# Substitutions in a nanobody against an OmpR/PhoB-type domain

The starting design was a 113-residue nanobody directed at an OmpR/PhoB-type domain-containing protein from Micromonospora acroterricola. All structures and binding outcomes described here were computed, not measured.

Target sequence: MREFELLHLLMLHARRVVTRHQINRLLWSGEGDASNSLNVHIRRLRRRLGDNLRKPSIIVSVRGMGYRLDPP

Starting nanobody: QVQLQESGGGLVQPGGSLRLSCAASGTTYRLLLLGWYRQAPGKERELVASIFRGGGARYAESVEGRFTISRDNVKNTLYLQMNSLKPEDTAMYYCRDDLRGSWGQGTQVTVSS

Predicted complex (target, then binder):
Amino acid sequence: MREFELLHLLMLHARRVVTRHQINRLLWSGEGDASNSLNVHIRRLRRRLGDNLRKPSIIVSVRGMGYRLDPP
Amino acid sequence: QVQLQESGGGLVQPGGSLRLSCAASGTTYRLLLLGWYRQAPGKERELVASIFRGGGARYAESVEGRFTISRDNVKNTLYLQMNSLKPEDTAMYYCRDDLRGSWGQGTQVTVSS
Repeated sequence: MREFELLHLLMLHARRVVTRHQINRLLWSGEGDASNSLNVHIRRLRRRLGDNLRKPSIIVSVRGMGYRLDPP
Repeated sequence: QVQLQESGGGLVQPGGSLRLSCAASGTTYRLLLLGWYRQAPGKERELVASIFRGGGARYAESVEGRFTISRDNVKNTLYLQMNSLKPEDTAMYYCRDDLRGSWGQGTQVTVSS
């Protein structure tokens, strides 16, 4: 399940931005549409963590860059 | 500082079952990712299973279908139901808060006839 790998990557860089490019390189180096897949996986991870899907506070979007884990 | 305390280990015969518990205290209820790990004599500690706070679990291939991880977020307790136990499951079992890297002290599981 890709959500475990995604969370571990974000945990390695806790409180720092991990760019969409970095995530895609490390987790989805194969074929396919990684950009749409990342959005789906972020939403799934937020749900599994109990994050607020409308105003997230654990997996924070950094507009134009990527995502950051802010440990609760 | 979360404190993790495992219990439920013991001596069982092959084919038997055990249920491990891990009580978490001294922290908030926001343990995002919890896991069970094990270490057999002479081997490195390995992941057995992990589970998100909101559900969703992953298992080591060697235990899939035999072990079930679960958690109670109200009691702040992690469980491992171990069925169809084999001698190779013999190990010290540890509870871990994967986000912060905190470990319990471990509980011994011994599978022997």

Residues are numbered sequentially along each chain, without an antibody numbering scheme. The binder's CDR2 residue Phe52 lay against two target helices, touching Glu3, Phe4, Leu7, Leu45, Arg48 and Leu49. Nearby, binder Gly54 and Gly55 hydrogen-bonded to target Arg48, and binder Arg58 formed a salt bridge with target Glu5. CDR1 contributed Arg30, Leu32 and Leu33, while CDR3 placed Leu99 on target Met11 and Arg100 at target Pro72.

At each step, a script made substitutions in the parent, the best binder so far.

## Step 1: p.Ala57Pro + p.Arg100Asn

Carrying this pair, the binder was predicted to bind less well than the parent, and it could not be placed confidently. Ala57 had only grazed target Met1 and Phe4, whereas Arg100 had hydrogen-bonded to the backbone of target Pro72. Proline may have strained CDR2, or asparagine may have been too short to reach.

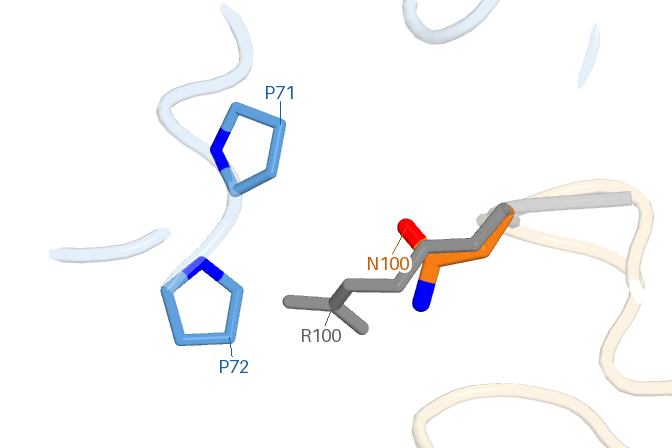
Position 100 near target Pro71 and Pro72, showing p.Arg100Asn with the old side chain gray, the new one orange and target residues blue. These views use one predicted model apiece and draw its polar contacts as dashes; only those that persist from model to model count as bonds in the text.

## Step 2: p.Ile51Gly + p.Asp98Gly

This variant was modelled as a far looser binder, with no reliable pose. Ile51 had made no steady target contact, and Asp98 had only brushed target His8 and Met11. Lost contacts explained little, although two glycines could have loosened the loops.

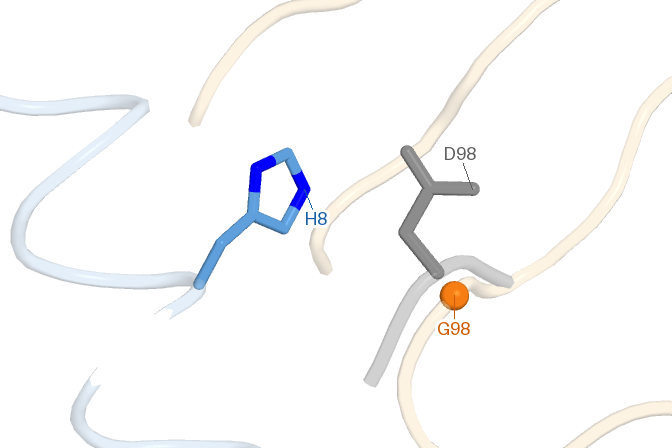
The p.Asp98Gly substitution near target His8, with the variant overlaid on the parent's pose.

## Step 3: p.Leu33Ile + p.Gly56Gln

Given these substitutions, the model expected greatly diminished binding and left the orientation uncertain. Leu33 had rested on target Phe4 and Leu7, and Gly56 had skimmed target Met1, Phe4 and Arg48. Isoleucine preserved hydrophobicity, so the cause may have been its shape or crowding by glutamine.

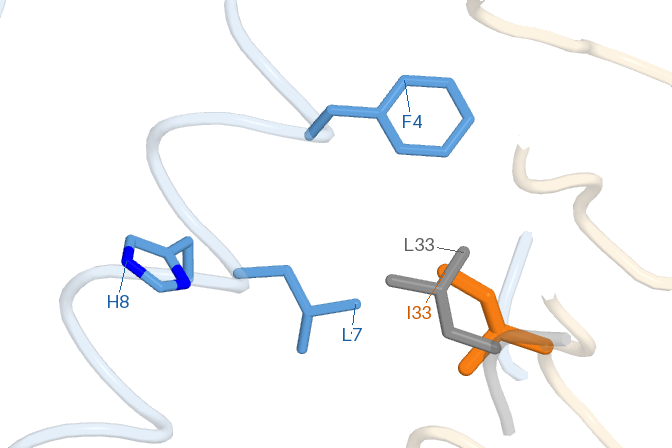
The p.Leu33Ile substitution beside target Phe4, Leu7 and His8.

## Step 4: p.Asp98Thr + p.Arg100Ile

When introduced together, these substitutions impaired predicted binding, and no dependable complex emerged. Threonine removed a charge near target His8 and Met11, while isoleucine's side chain could not reproduce arginine's hydrogen bond to target Pro72. Either could have mattered.

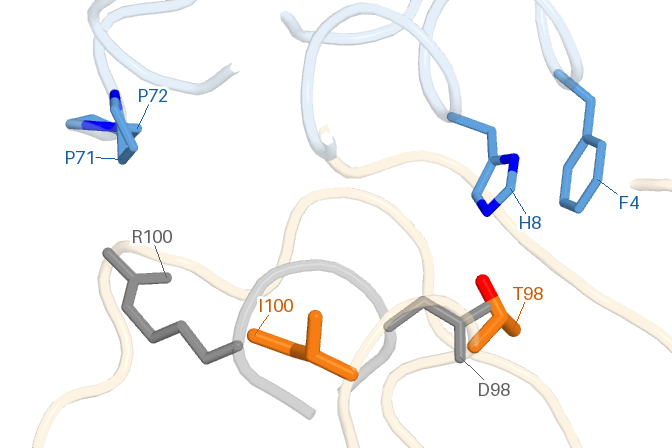
The p.Asp98Thr + p.Arg100Ile pair with target Phe4, His8, Pro71 and Pro72.

## Step 5: p.Arg30Leu + p.Arg58Val

With this pair, the binder was severely impaired in predicted binding, and its placement was unresolved. Arg30 had lain against target Pro72, and Arg58 had covered target Phe4 while pairing with Glu5. Valine offered neither that reach nor that charge, though its share of the loss was unknown.

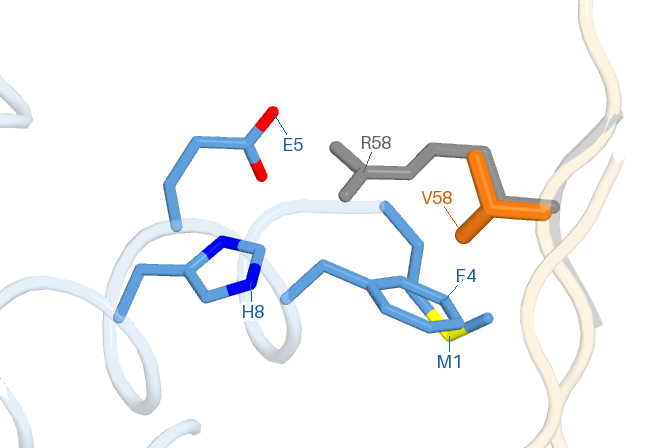
The p.Arg58Val substitution, superimposed on the parent's pose, near target Met1, Phe4, Glu5 and His8.

## Step 6: p.Leu33Asp + p.Phe52Arg

The resulting binder was predicted to be much looser and lacked a trustworthy pose. Leu33 and Phe52 had both pressed against target Phe4 and Leu7. Charged groups are costly to remove from water and probably suited this oily surface poorly.

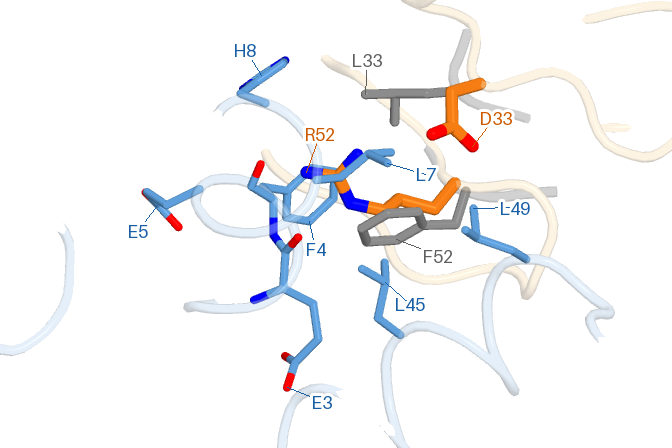
The p.Leu33Asp + p.Phe52Arg pair, overlaid on the parent's pose, near target Phe4, Leu7, Leu45 and Leu49.

## Step 7: p.Gly55His + p.Arg100Ala

Given this pair, the model expected sharply diminished binding and settled on no clear arrangement. The Gly55 backbone had hydrogen-bonded to target Arg48, perhaps in a conformation that disfavored histidine. Alanine also removed the side chain that had reached target Pro72.

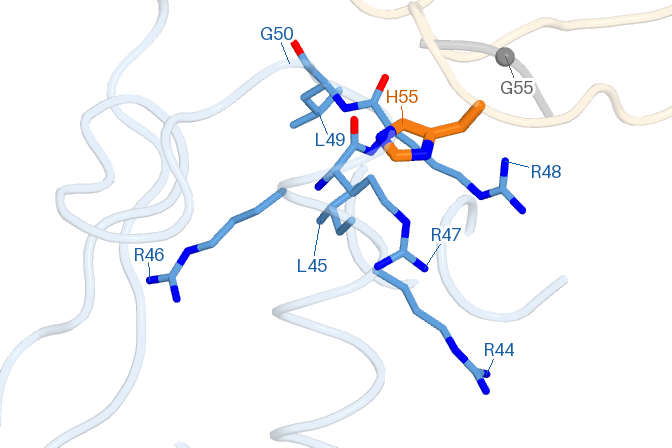
The p.Gly55His substitution, laid onto the parent's pose, beside target Arg44 through Gly50.

## Step 8: p.Arg30Lys + p.Leu99Tyr

These substitutions had essentially no effect on predicted binding, and the parent was retained. Lys30 rested on target Pro72 as arginine had. Tyr99 kept leucine's contact with target Met11 and also reached Ala14, Leu69 and Pro71. The site evidently had room for a ring, but wider contact brought the pair no net benefit.

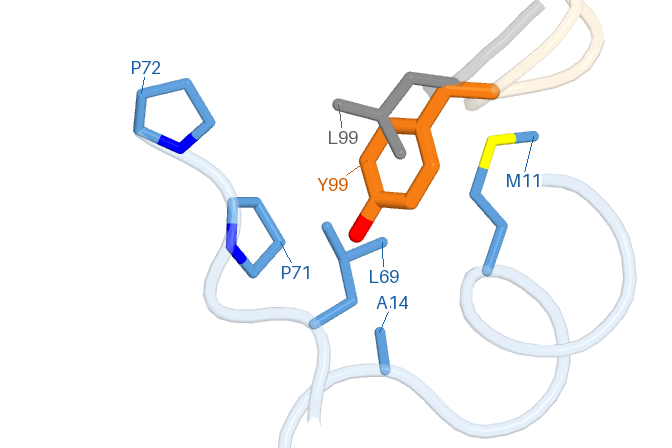
The p.Leu99Tyr substitution among target Met11, Ala14, Leu69, Pro71 and Pro72.

## Step 9: p.Leu32Val + p.Asp98Pro

Carrying this pair, the binder was computed to bind far less well, with no credible placement. Leu32 had fitted against target Leu49, Ile58 and Pro72, a hydrophobic patch that the shorter valine might not fill. Proline, replacing the marginally contacting Asp98, could also have distorted CDR3.

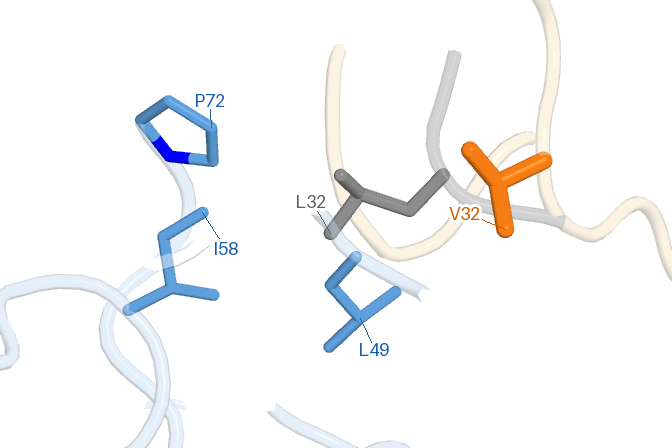
The p.Leu32Val substitution facing target Leu49, Ile58 and Pro72.

## Step 10: p.Phe52Leu + p.Asp98Tyr

This variant was a looser binder in the prediction, and its position remained uncertain. Leucine was hydrophobic but lacked the flat ring with which Phe52 had spanned the target helices. Tyrosine simultaneously added bulk near target His8 and Met11.

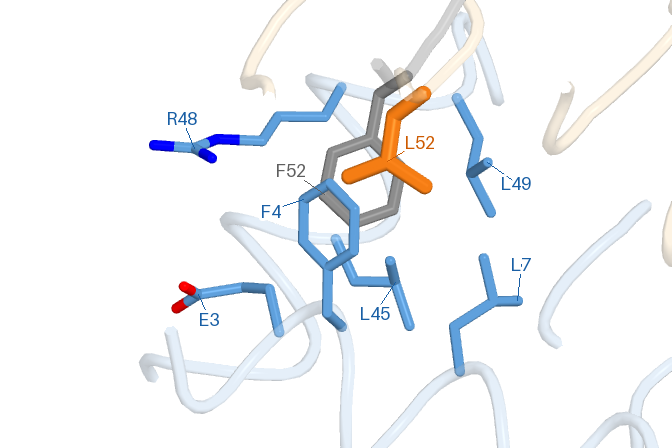
The p.Phe52Leu substitution among target Glu3, Phe4, Leu7, Leu45, Arg48 and Leu49.

## Step 11: p.Phe52Trp + p.Arg53Lys

Given these substitutions, the model expected greatly reduced binding and produced no convincing complex. Arg53 had only lightly touched target Arg48 and Leu49, and lysine preserved its charge. The likelier cause was tryptophan, which may have been too large for the site Phe52 occupied.

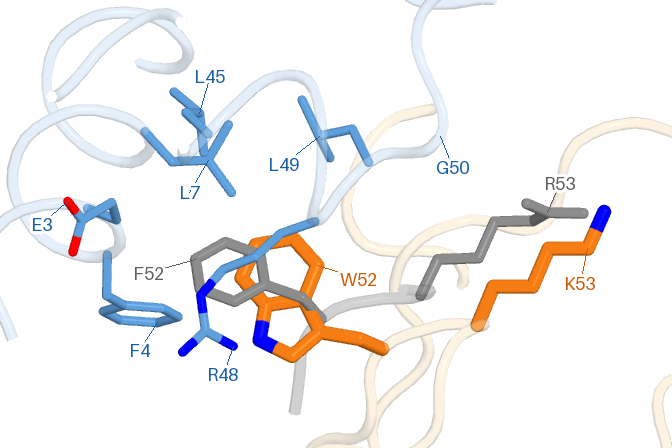
The p.Phe52Trp + p.Arg53Lys pair near target Phe4, Leu7, Leu45, Arg48 and Leu49.

## Step 12: p.Leu33Phe + p.Phe52Tyr

When introduced into the parent, this pair severely impaired predicted binding and left the pose in doubt. Both side chains grew where their predecessors already met target Phe4 and Leu7. Crowding, or burial of the tyrosine hydroxyl, could have been responsible.

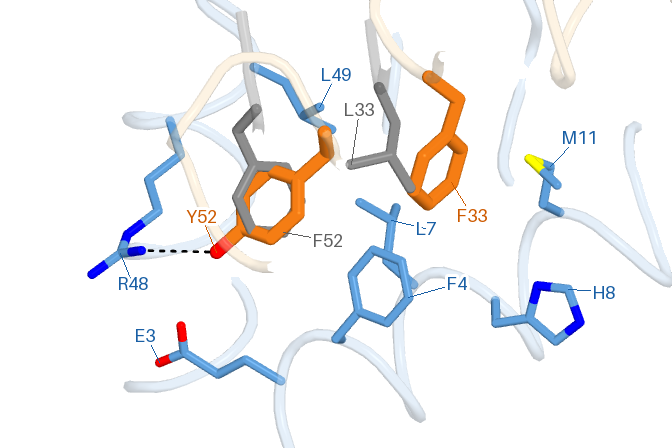
The p.Leu33Phe + p.Phe52Tyr pair near target Phe4, Leu7, Met11 and Leu49.

## Step 13: p.Arg58Trp + p.Arg100Leu

With these substitutions, the binder was much weaker in modelled binding and could not be positioned reliably. Neither replacement could supply the original polar interaction, Arg58's with target Glu5 or Arg100's with target Pro72. Added hydrophobicity apparently did not compensate.

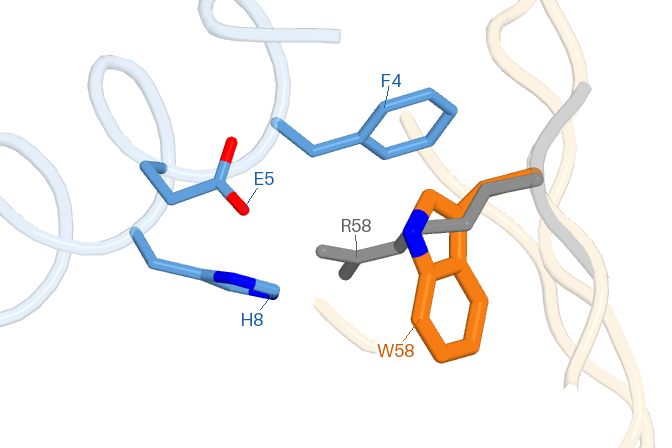
The p.Arg58Trp substitution, overlaid on the parent's pose, near target Phe4, Glu5 and His8.

## Step 14: p.Leu32Val + p.Gly56Lys

This binder was predicted to be far looser, with no well-defined pose. Valine again shortened the side chain facing target Leu49, Ile58 and Pro72, while lysine added bulk and positive charge near target Arg48. Both Val32 variants had fared badly, but neither isolated that substitution.

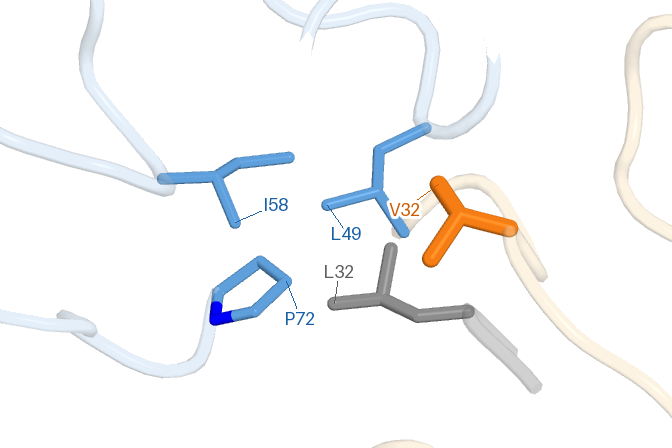
The p.Leu32Val substitution beside target Leu49, Ile58 and Pro72.

## Step 15: p.Leu33Val + p.Leu99Met

Given this pair, the model expected improved binding, and the variant became the parent. Val33 only grazed target Phe4, Leu7 and Leu49, whereas Met99 extended leucine's contact with target Met11 to Leu7 and Leu69. Flexible methionine may have filled space beside the smaller valine. The salt bridge from binder Arg58 to target Glu5 disappeared, suggesting that it was dispensable.

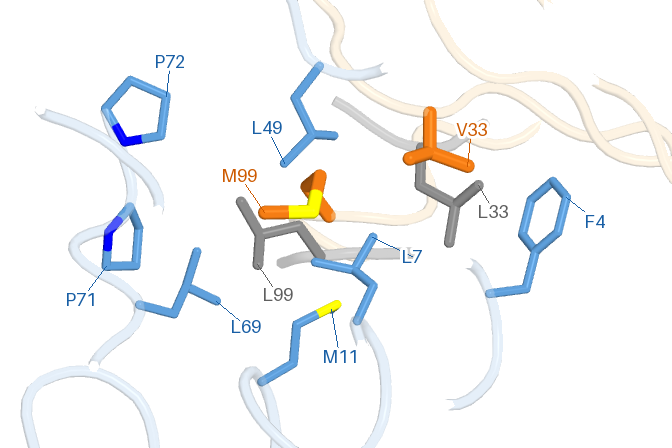
The p.Leu33Val + p.Leu99Met pair near target Phe4, Leu7, Met11, Leu49 and Leu69.

## Step 16: p.Phe52Leu + p.Gly56Ser

These substitutions impaired predicted binding relative to the new parent, and the pose became unreliable. Phe52 had contacted target Glu3, Phe4, Leu45, Arg48 and Leu49, while Gly56 had brushed Phe4 and Arg48. Leucine may again have underfilled the site, or serine may have restricted the loop.

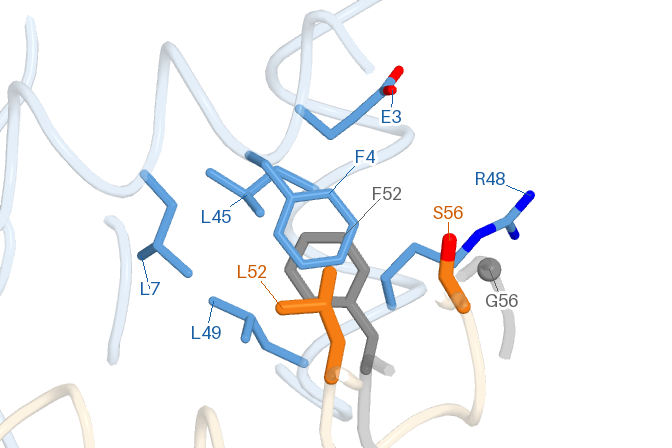
The p.Phe52Leu + p.Gly56Ser pair near target Phe4, Leu45, Arg48 and Leu49.

## Step 17: p.Leu32Trp + p.Met99Leu

Carrying this pair, the binder was predicted to bind less well than the parent. Trp32 retained target Leu49, Ile58 and Pro72 and added Gly50. Leu99 kept target Met11 and Leu69 but exchanged Leu7 for Pro72. Elsewhere, binder Ser50 gained contact with target Phe4, and binder Phe52 with target Leu7. These broader contacts did not explain the decline.

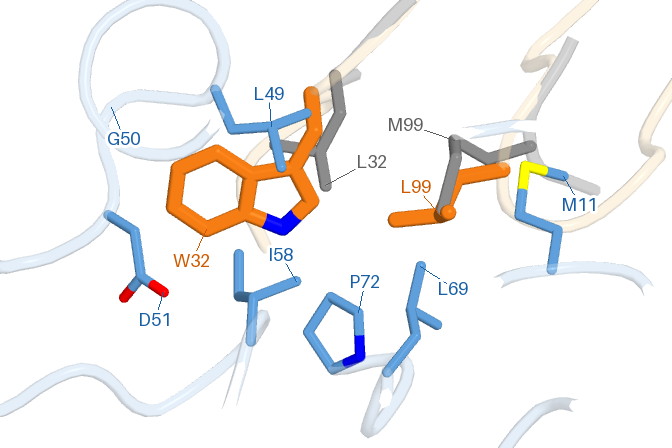
The p.Leu32Trp + p.Met99Leu pair near target Met11, Leu49, Ile58, Leu69 and Pro72.

## Step 18: p.Arg30Lys + p.Arg100Tyr

This variant was modelled as a tighter binder and replaced the parent. Arg30 had by then formed a hydrogen bond to the backbone of target Gly50, but Lys30 merely brushed Gly50 and Pro72. Tyr100 preserved the hydrogen bond to the target Pro72 backbone and added packing against Pro71. Aromatic rings pack well on proline, making tyrosine the likelier contributor.

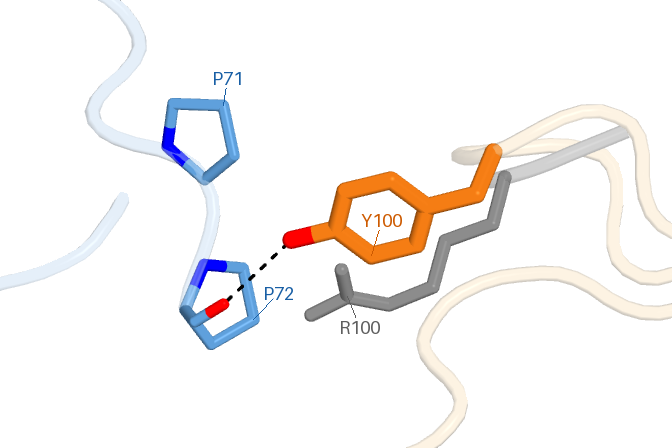
The p.Arg100Tyr substitution beside target Pro71 and Pro72.

## Step 19: p.Gly54Phe + p.Ala57Ser

Given these substitutions, the model expected greatly improved binding, and both were kept. Phe54 retained glycine's backbone-to-backbone hydrogen bond with target Arg48 and laid its ring against Arg48, Leu49 and Gly50. Ser57 grazed target Met1 and Phe4, as alanine had. The new ring probably accounted for the gain, although it was not tested alone.

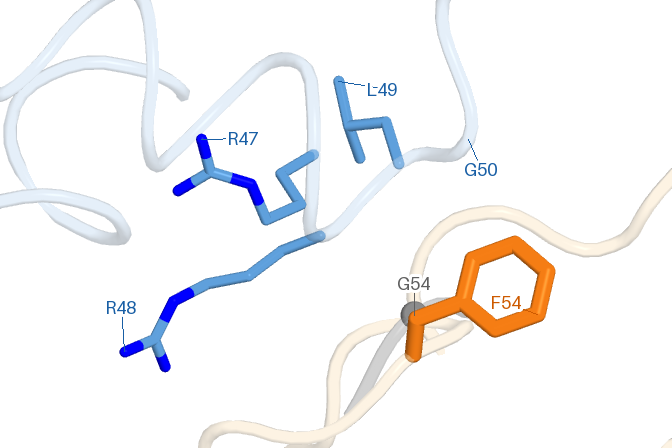
The p.Gly54Phe substitution against target Arg47, Arg48, Leu49 and Gly50.

## The final design

The best design overall came from step 19 and carried p.Arg30Lys + p.Leu33Val + p.Gly54Phe + p.Ala57Ser + p.Leu99Met + p.Arg100Tyr. It was predicted to bind far better than the starting nanobody, through a confidently modelled interface.

Final nanobody: QVQLQESGGGLVQPGGSLRLSCAASGTTYKLLVLGWYRQAPGKERELVASIFRFGGSRYAESVEGRFTISRDNVKNTLYLQMNSLKPEDTAMYYCRDDMYGSWGQGTQVTVSS

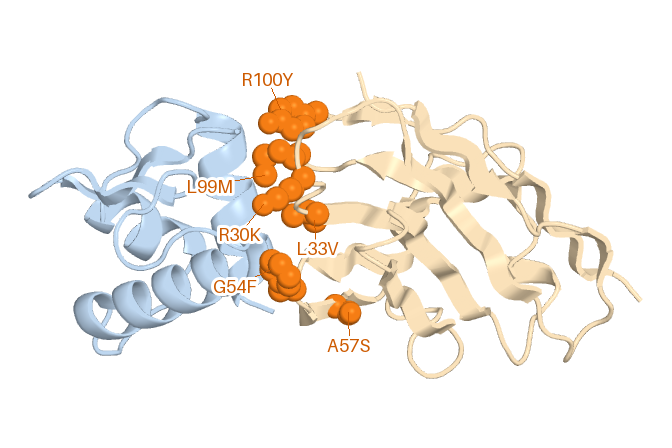
The final complex, with the target pale blue, the binder pale orange and side chains differing from the start as orange spheres.

## What the target wants from a binder

The predictions favored a hydrophobic center held by backbone hydrogen bonds, although paired substitutions left each individual preference an inference. Binder Phe52 lay between the helices bearing target Phe4 and Leu45, and binder Leu32 covered target Leu49, Ile58 and Pro72. Every variant replacing either ranked lower. Binder Ser50 and Arg58 also packed against target Phe4, while the backbones of binder Arg53 and Phe54 bonded to target Arg48.

Around this center, the favored binder had an aromatic ring at position 54 over target Arg48 to Gly50, a small valine at 33 paired with a flexible methionine at 99 reaching target Leu7, and a tyrosine at 100 that both packed on target Pro71 and hydrogen-bonded to Pro72.

The predictions argued against charge or extra bulk at binder positions 33 and 52, and against side chains at 100 that were short or unable to hydrogen-bond. Variants replacing binder Gly55, Gly56, Arg58 or Asp98 also ranked lower, even though Gly56 and Asp98 made little contact. More contact alone did not guarantee better predicted binding.